# Substitutions in a nanobody against the ATP synthase epsilon chain

The target is the epsilon chain, a small subunit of ATP synthase. The site is mostly beta strand, with a hydrophobic patch bordered by charged side chains and loops.

Target sequence, possibly a single domain: MAELNVEIVSEERSIWSGAASAVSARTVNGEIGILPGHTPMLAVLGDGEVVVRTTDGGTVTAQAHGGFFSVDHDRVVIAATSARLGDAAAA

Starting nanobody: QVQLQESGGGLVQPGGSLRLSCAASGYTSGLIAANWVRQAPGEGREWVSGILADSGNTYYADSVKGRFTIARDNVKNTLYLLMDSLKSDDTAVYYCARAVRDSPLGDLGLYWGQGTQVTVSS

Predicted starting complex, target first:
């Protein structure tokens, strides 16, 4: 089945990577959602949450601040100035 | 290790042109995306333009669309920003930022150059 190859990186190293059925992120112009087959796109990452729907049915969240979001031939890269996995404890 | 070096900045009059270059070393392939970002004195960083490696699609901030052109030379591993019709508002340090995988099985990373100064003054 169609899937996205997602990488979330900070300036130093990979924060998370894996296969996904969908990704959403906050850009400076609003929220965007990416599904497999999305046309190439580059956006400026705003402050906010990146949500990854994994192909195994799970959800991964990360907080990202600054940087770039790209999708190109089903490769999604979130290259943030700072990022951390944002799960821990729900409020 | 990945290193980026910008060059081509300088002092120009309004309406002038410059070509910035960003040479990269420390990888042979594995570029995902490349961007130009600028920072004016006392301000935050402002994204200017970007290019996707696979598709080759280019993108521009509204403030520079129609005046700036991003291009890359894959053989020289160099990124360019062609700047025409420069205005005083374009005065800034211009940085090259790249998302690069440094080897076929290596880690992806976000790398920055040290910047080149562009000054547009009458």
């Amino acid at each position: 089945m169609a899937e996205l190859n997602v990488e979330i990186v900070s300036e130093e190293r990979s924060i998370w990577s894996g296969a996904a059925s969908a990704v959403s992120a906050r850009t400076v112009n609003g929220e965007i959602g990416i599904l497999p087959g999305h046309t190439p796109m580059l956006a400026v990452l705003g402050d906010g949450e990146v949500v990854v729907r994994t192909t195994d049915g799970g959800t991964v969240t990360a907080q990202a601040h600054g940087g770039f979001f790209s999708v190109d031939h089903d490769r999604v890269v979130i290259a943030a100035t700072s990022a951390r996995l944002g799960d821990a404890a729900a409020a | 290790q990945v290193q980026l070096q910008e060059s081509g900045g300088g002092l120009v009059q309004p309406g002038g042109s410059l070509r910035l270059s960003c040479a990269a070393s420390g990888y042979t392939s594995g570029l995902i995306a490349a961007n130009w970002v600028r920072q004016a004195p006392g301000e935050g960083r402002e994204w200017v333009s970007g290019i996707l490696a696979d598709s080759g699609n280019t993108y521009y901030a509204d403030s520079v669309k129609g005046r700036f052109t991003i291009a890359r030379d894959n053989v020289k591993n160099t990124l360019y920003l062609l700047m025409d019709s420069l205005k005083s508002d374009d005065t800034a340090v211009y940085y090259c930022a790249r998302a690069v995988r440094d080897s076929p099985l290596g880690d992806l990373g976000l790398y920055w150059g040290q910047g080149t100064q562009v000054t547009v003054s009458s």

Numbering is sequential along each chain and follows no antibody scheme. Residues belong to the nanobody unless marked as the target's. All structures and binding outcomes here come from computation, and none from measurement.

At the start, CDR1 and framework residues gather around target F68, CDR2 lies against target P40, M41, L42 and D72, and CDR3 reaches target E7, V9 and E11. Each trial alters the reference, the best design so far.

## Trial 1: R101K

Problem: How does the conservative CDR3 substitution R101K fare?

Solution: Predicted binding is far weaker. R101 forms a salt bridge with target E7, whereas the lysine variant cannot be placed reliably on the target. Keeping the positive charge is evidently not enough.

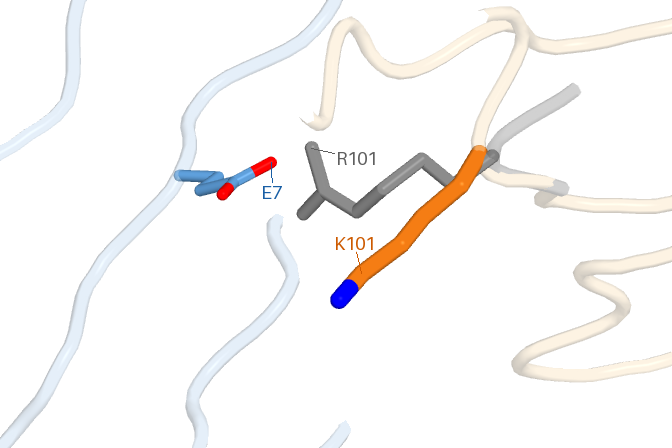
R101K beside target E7, with the old side chain gray, the new one orange and target residues blue. Throughout, dashed lines are the polar contacts of just the one model drawn; a bond that most other predictions lack is treated as absent in the text.

## Trial 2: L52W

Problem: What follows from enlarging a CDR2 side chain with L52W?

Solution: Predicted affinity falls sharply. L52 nestles against target P40, M41, L42 and D72, and with tryptophan no convincing complex emerges. The indole is probably too bulky for that space.

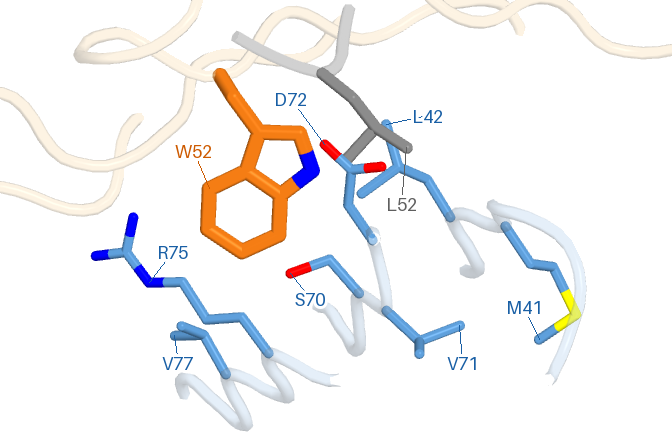
L52W with target M41, L42, D72 and nearby residues.

## Trial 3: I32V/R101S

Problem: I32V/R101S shortens side chains in CDR1 and CDR3. What is the result?

Solution: The pair is predicted to be advantageous and becomes the reference. V32 touches target R75 and V77, as I32 does. S101 gives up the salt bridge to target E7 and has no consistent partner, while L110 gains a backbone-to-backbone hydrogen bond with target S10. The salt bridge is thus dispensable here, though neither substitution can be credited alone.

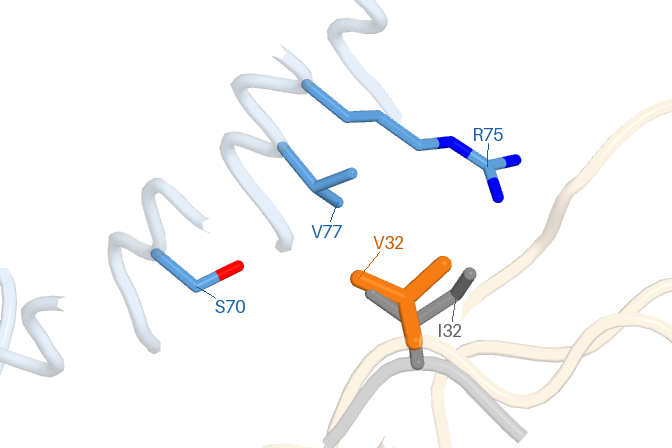
I32V with target S70, R75 and V77.

## Trial 4: G109L

Problem: What happens when G109L adds a side chain in CDR3?

Solution: Predicted affinity rises, and L109 is carried forward. Glycine only grazes target V9, S10, E12 and R13, while leucine rests against target E12 and R13, plausibly along their nonpolar stems. This seems to outweigh the losses: D54 leaves target H73, and target E12 loses its Y111 contact and its backbone hydrogen bond with L110.

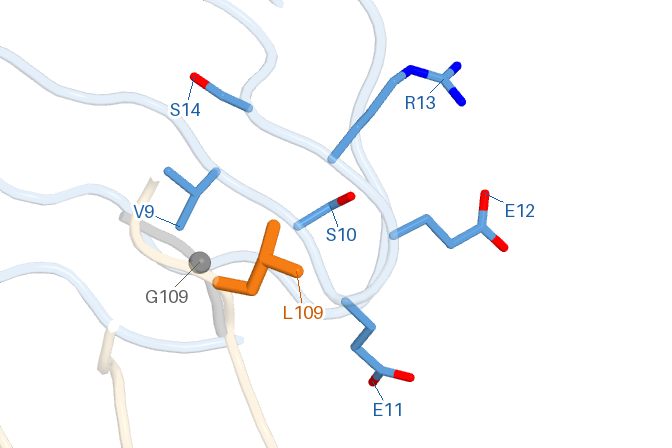
G109L alongside target residues V9 through S14.

## Trial 5: S55K

Problem: S55K puts a long, positive side chain in CDR2. How does it compare?

Solution: It scores far below the reference. S55 touches target P40 and hydrogen-bonds to target D72 through both backbone and side chain. The variant has no dependable docked arrangement, which suggests that lysine fits poorly despite the nearby acid.

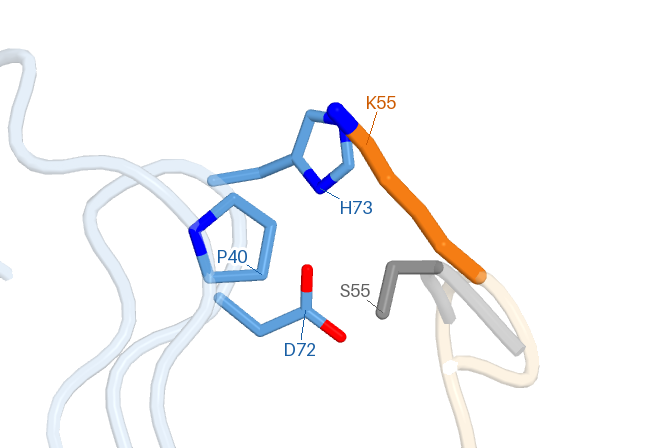
S55K laid onto the reference's pose, near target P40, D72 and H73.

## Trial 6: N35M

Problem: What does N35M, a polar-to-hydrophobic substitution in CDR1, do?

Solution: It gives a much poorer predicted binder. N35 lies against target F68. Methionine often suits aromatic neighbors, but here the binding geometry becomes uncertain, perhaps because the longer chain lacks room.

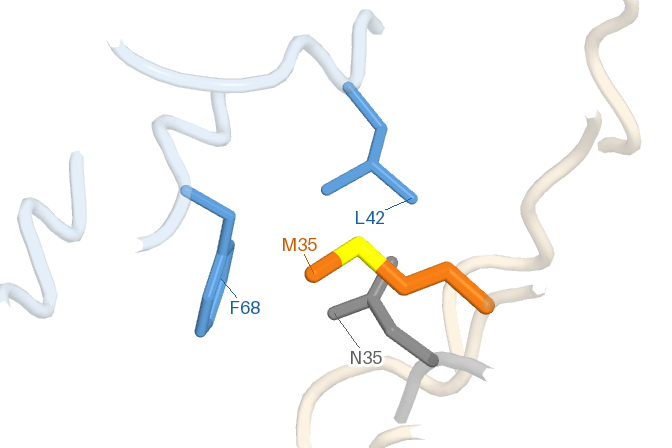
N35M near target L42 and F68.

## Trial 7: Y59I

Problem: Y59I trades a CDR2 ring for a branched side chain. What is the effect?

Solution: Predicted binding is much weaker. Y59 hydrogen-bonds to the backbone of target P40 and covers target M41 and L42, of which isoleucine keeps only the last. V37 and W47 also lose target F68, although A33 gains it, and L52 loses target D72. These scattered changes suggest that tyrosine helps position the whole nanobody.

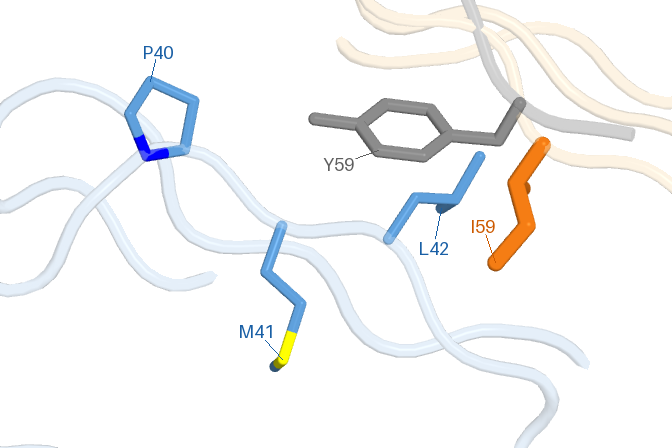
Y59I with target P40, M41 and L42.

## Trial 8: L108I

Problem: Does exchanging isomers in CDR3, with L108I, matter?

Solution: Yes, predicted affinity falls. Both side chains meet target E7, but isoleucine touches target V9 in place of target V77. Since their size is the same, the branch point is the likely cause.

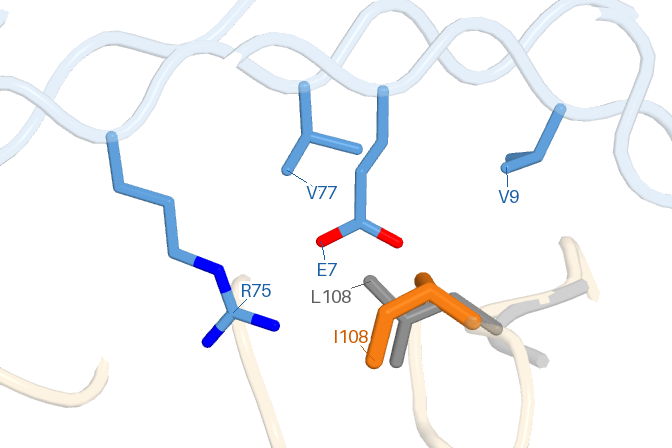
L108I among target E7, V9, R75 and V77.

## Trial 9: S55D

Problem: How does CDR2 respond to a short acidic residue, S55D?

Solution: The substitution is predicted to be severely damaging. Serine's hydrogen bonding to target D72 gives way to a complex too uncertain to interpret. Aspartate may repel that acid, but since lysine also fares badly, serine's small size and hydroxyl offer a better common explanation.

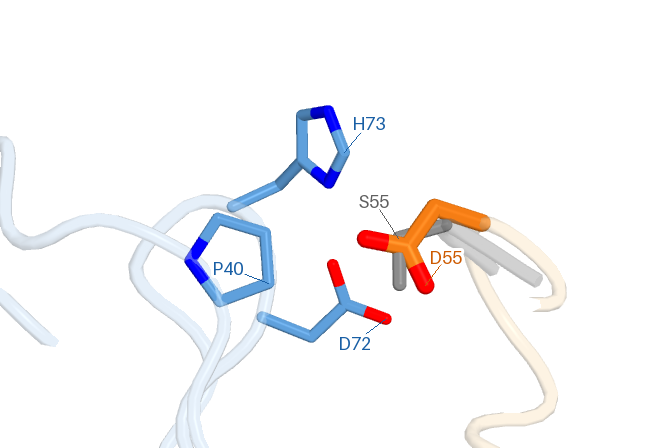
S55D superimposed on the reference's pose, with target P40, D72 and H73.

## Trial 10: S101R/D107K

Problem: S101R/D107K restores an arginine and reverses a charge in CDR3. Where does it rank?

Solution: It scores far below the reference. In the reference, S101 has no lasting target contact and D107 touches target S14. The variant yields no trustworthy placement, so contacts cannot show which substitution is responsible.

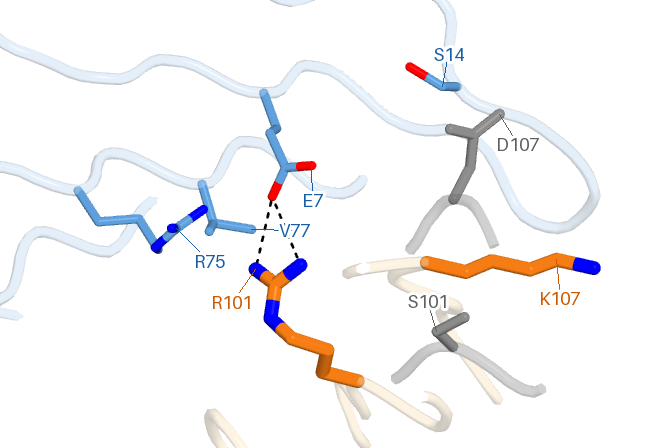
S101R/D107K with target E7, S14, R75 and V77.

## Trial 11: D107N

Problem: What comes of neutralizing a CDR3 acid with D107N?

Solution: It is predicted to be tolerated, with binding about the same, and the reference keeps D107. Either residue sits against target S14, so this contact appears not to need a negative charge.

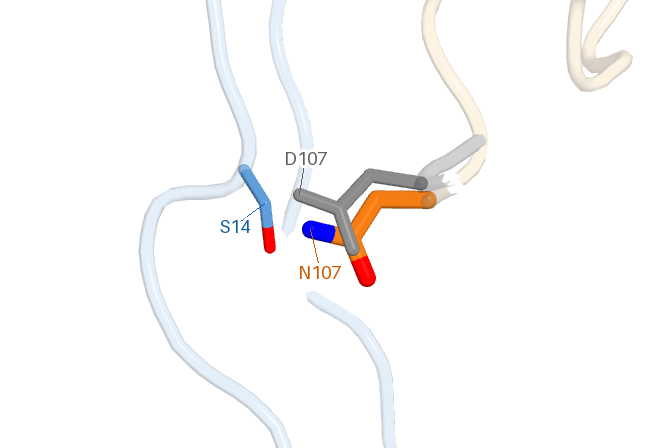
D107N next to target S14.

## Trial 12: D54L/L108W

Problem: D54L/L108W removes a CDR2 charge and adds a CDR3 ring. How does the pair perform?

Solution: Predicted binding is weaker. L54 keeps the backbone hydrogen bond to target D72, removes the like charge beside it, and contacts target D72 and H73. W108 retains target E7 but exchanges target V77 for target R75. W47 gains target L42, while S55 loses its side-chain hydrogen bond to target D72. The losses may outweigh the gains, but either substitution could be the cause.

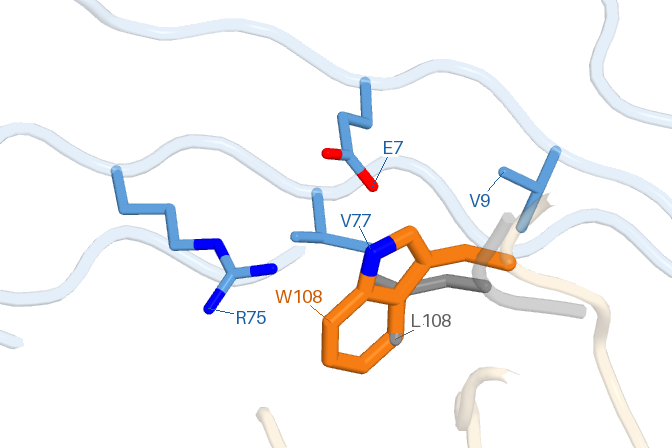
L108W with target E7, V9, R75 and V77.

## Trial 13: D107K/L109G

Problem: What results from D107K/L109G, which pairs a charge reversal with a return to glycine in CDR3?

Solution: The variant is a poorer predicted binder. K107 still meets target S14, but G109 only brushes the loop that leucine rests on. L110 and Y111 regain their interactions with target E12, and L110 loses target A80. The result is consistent with the value of L109 in trial 4, although K107 may contribute.

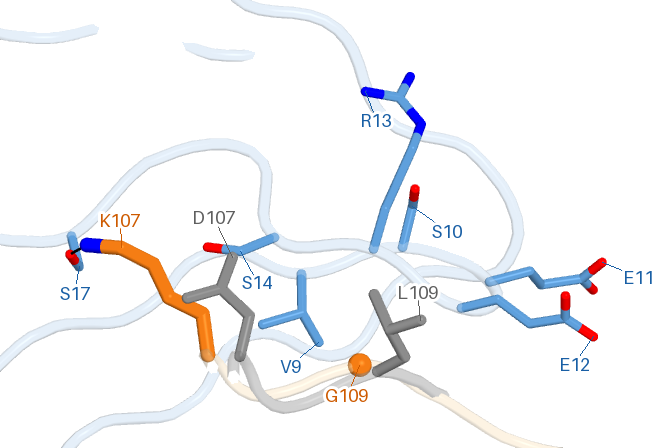
D107K/L109G with target V9 through S14, and S17.

## Trial 14: L110V

Problem: How does L110V, a smaller hydrophobic residue in CDR3, compare?

Solution: Predicted affinity falls steeply. L110 pairs its backbone with that of target S10 and contacts target E11, F68, A79 and A80. With valine, no clear binding mode appears, possibly because the shorter, beta-branched side chain cannot span this surface.

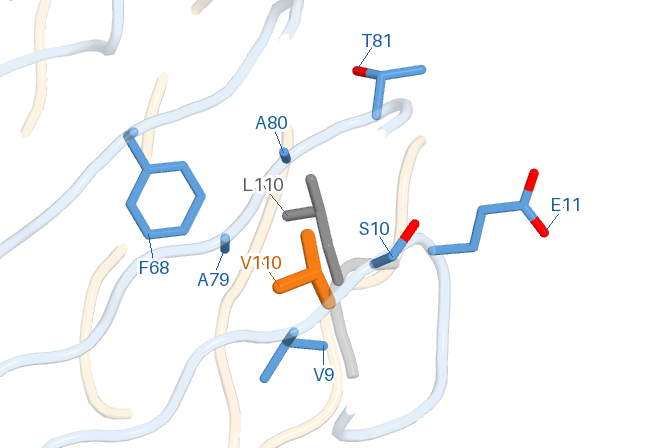
L110V with target S10, E11, F68, A79, A80 and their neighbors.

## Trial 15: D54K/Y59L

Problem: D54K/Y59L reverses a charge and removes a ring within CDR2. What happens?

Solution: The combination is predicted to be highly damaging. K54 touches target H73 but lacks the backbone hydrogen bond to target D72. L59 keeps target M41 and L42 but loses the hydrogen bond to target P40. V37, W47 and W112 all leave target F68, while A33 reaches it and W47 reaches target L42. The resemblance to trial 7 points toward the missing tyrosine without clearing K54.

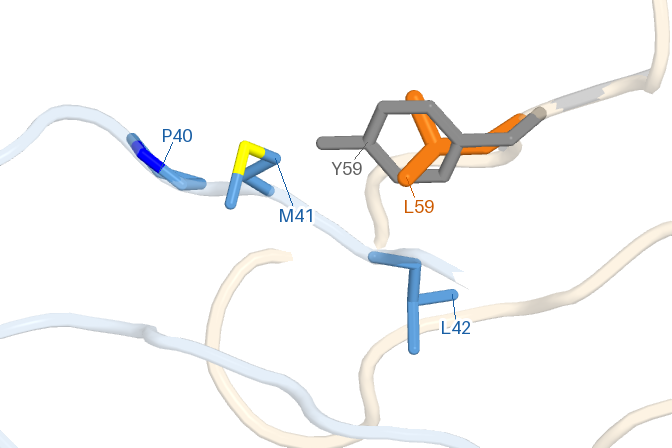
Y59L beside target P40, M41 and L42.

## Trial 16: N35D

Problem: What is the effect of N35D, which adds a charge to CDR1 with little change in shape?

Solution: Predicted binding is far weaker. N35 contacts target F68, and the aspartate variant cannot be docked with any certainty. Burying a charge beside that ring is probably costly. Together with N35M, this suggests that both size and neutrality matter.

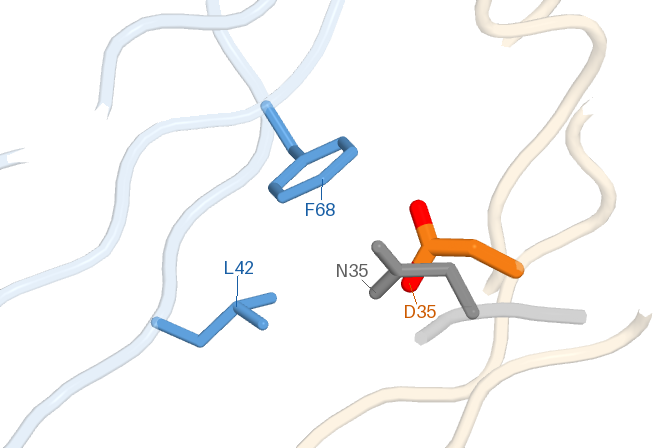
N35D with target L42 and F68.

## Trial 17: D54N/L110D

Problem: D54N/L110D removes an acid from CDR2 and introduces one in CDR3. How does it fare?

Solution: It is a far poorer predicted binder. In the reference, the D54 backbone bonds to target D72, and L110 lies among target E11, F68, A79 and A80. The variant's placement is unresolved. Aspartate would plausibly suit neither the hydrophobic patch nor target E11, but its effect is not separated from that of D54N.

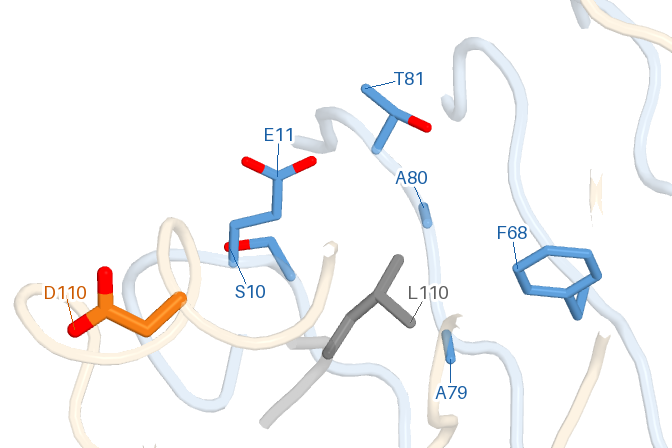
L110D laid onto the reference's pose, with target S10, E11, F68 and A79 through T81.

## Trial 18: A33Q

Problem: What does A33Q, a longer polar side chain in CDR1, do?

Solution: Predicted binding is stronger, and the variant becomes the reference. Alanine hardly reaches target L42 and S70. Glutamine lies against both and hydrogen-bonds to target S70 and the backbone of target V77, while D54 regains target H73. The amide appears to fill spare room while finding polar partners.

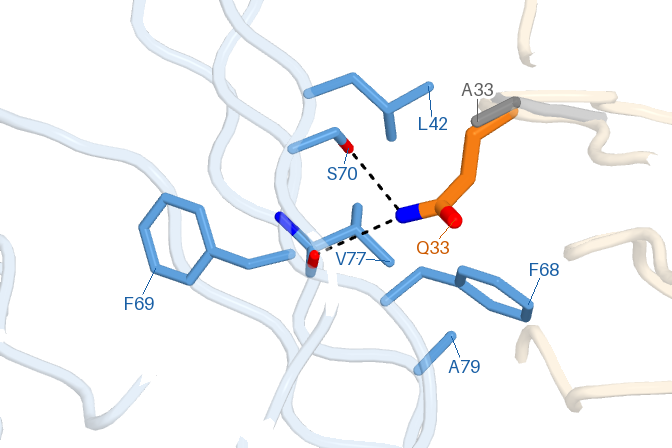
A33Q with target L42, S70, V77 and surrounding residues.

## The final design

The best design overall carries I32V/A33Q/R101S/G109L. Its predicted binding is far stronger than that of the starting nanobody, and its interface is modelled with confidence.

Final sequence: QVQLQESGGGLVQPGGSLRLSCAASGYTSGLVQANWVRQAPGEGREWVSGILADSGNTYYADSVKGRFTIARDNVKNTLYLLMDSLKSDDTAVYYCARAVSDSPLGDLLLYWGQGTQVTVSS

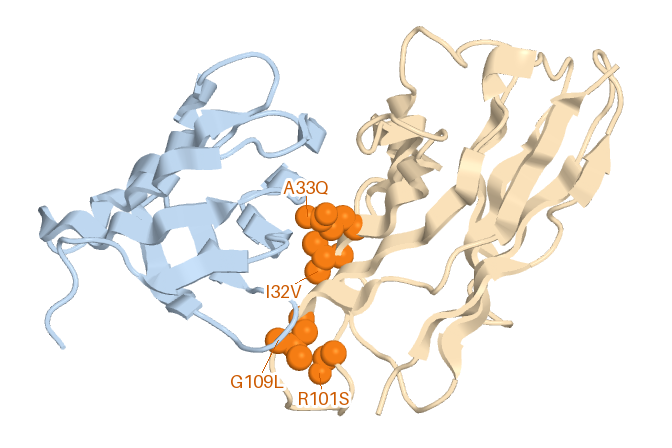
The whole final complex, with the target pale blue, the binder pale orange and side chains that differ from the start as orange spheres.

## What this target wants from a binder

The predictions favor uncharged, well-fitting side chains around target F68, supplied by N35, V37, W47, A97, L110 and W112. Asparagine is preferred at 35 and leucine at 110 over the alternatives tried. Nearby, glutamine at 33 adds hydrogen bonding to the target's strands.

In CDR2, they favor leucine at 52, a small hydroxyl at 55 for target D72, and tyrosine at 59, which combines packing with a hydrogen bond to target P40. In CDR3, they favor leucine at 108 against target E7 and V77, and at 109 against target E12 and R13. Position 107 accepts aspartate or asparagine, and serine serves at 101 when paired with V32.

The predictions argue against extra bulk at 35 or 52, charge at 35 or 55, aliphatic replacements at 59, and beta-branching at 108 or 110. Even conservative substitutions can lower predicted affinity sharply, so exact fit appears to be a better guide here than chemical class alone.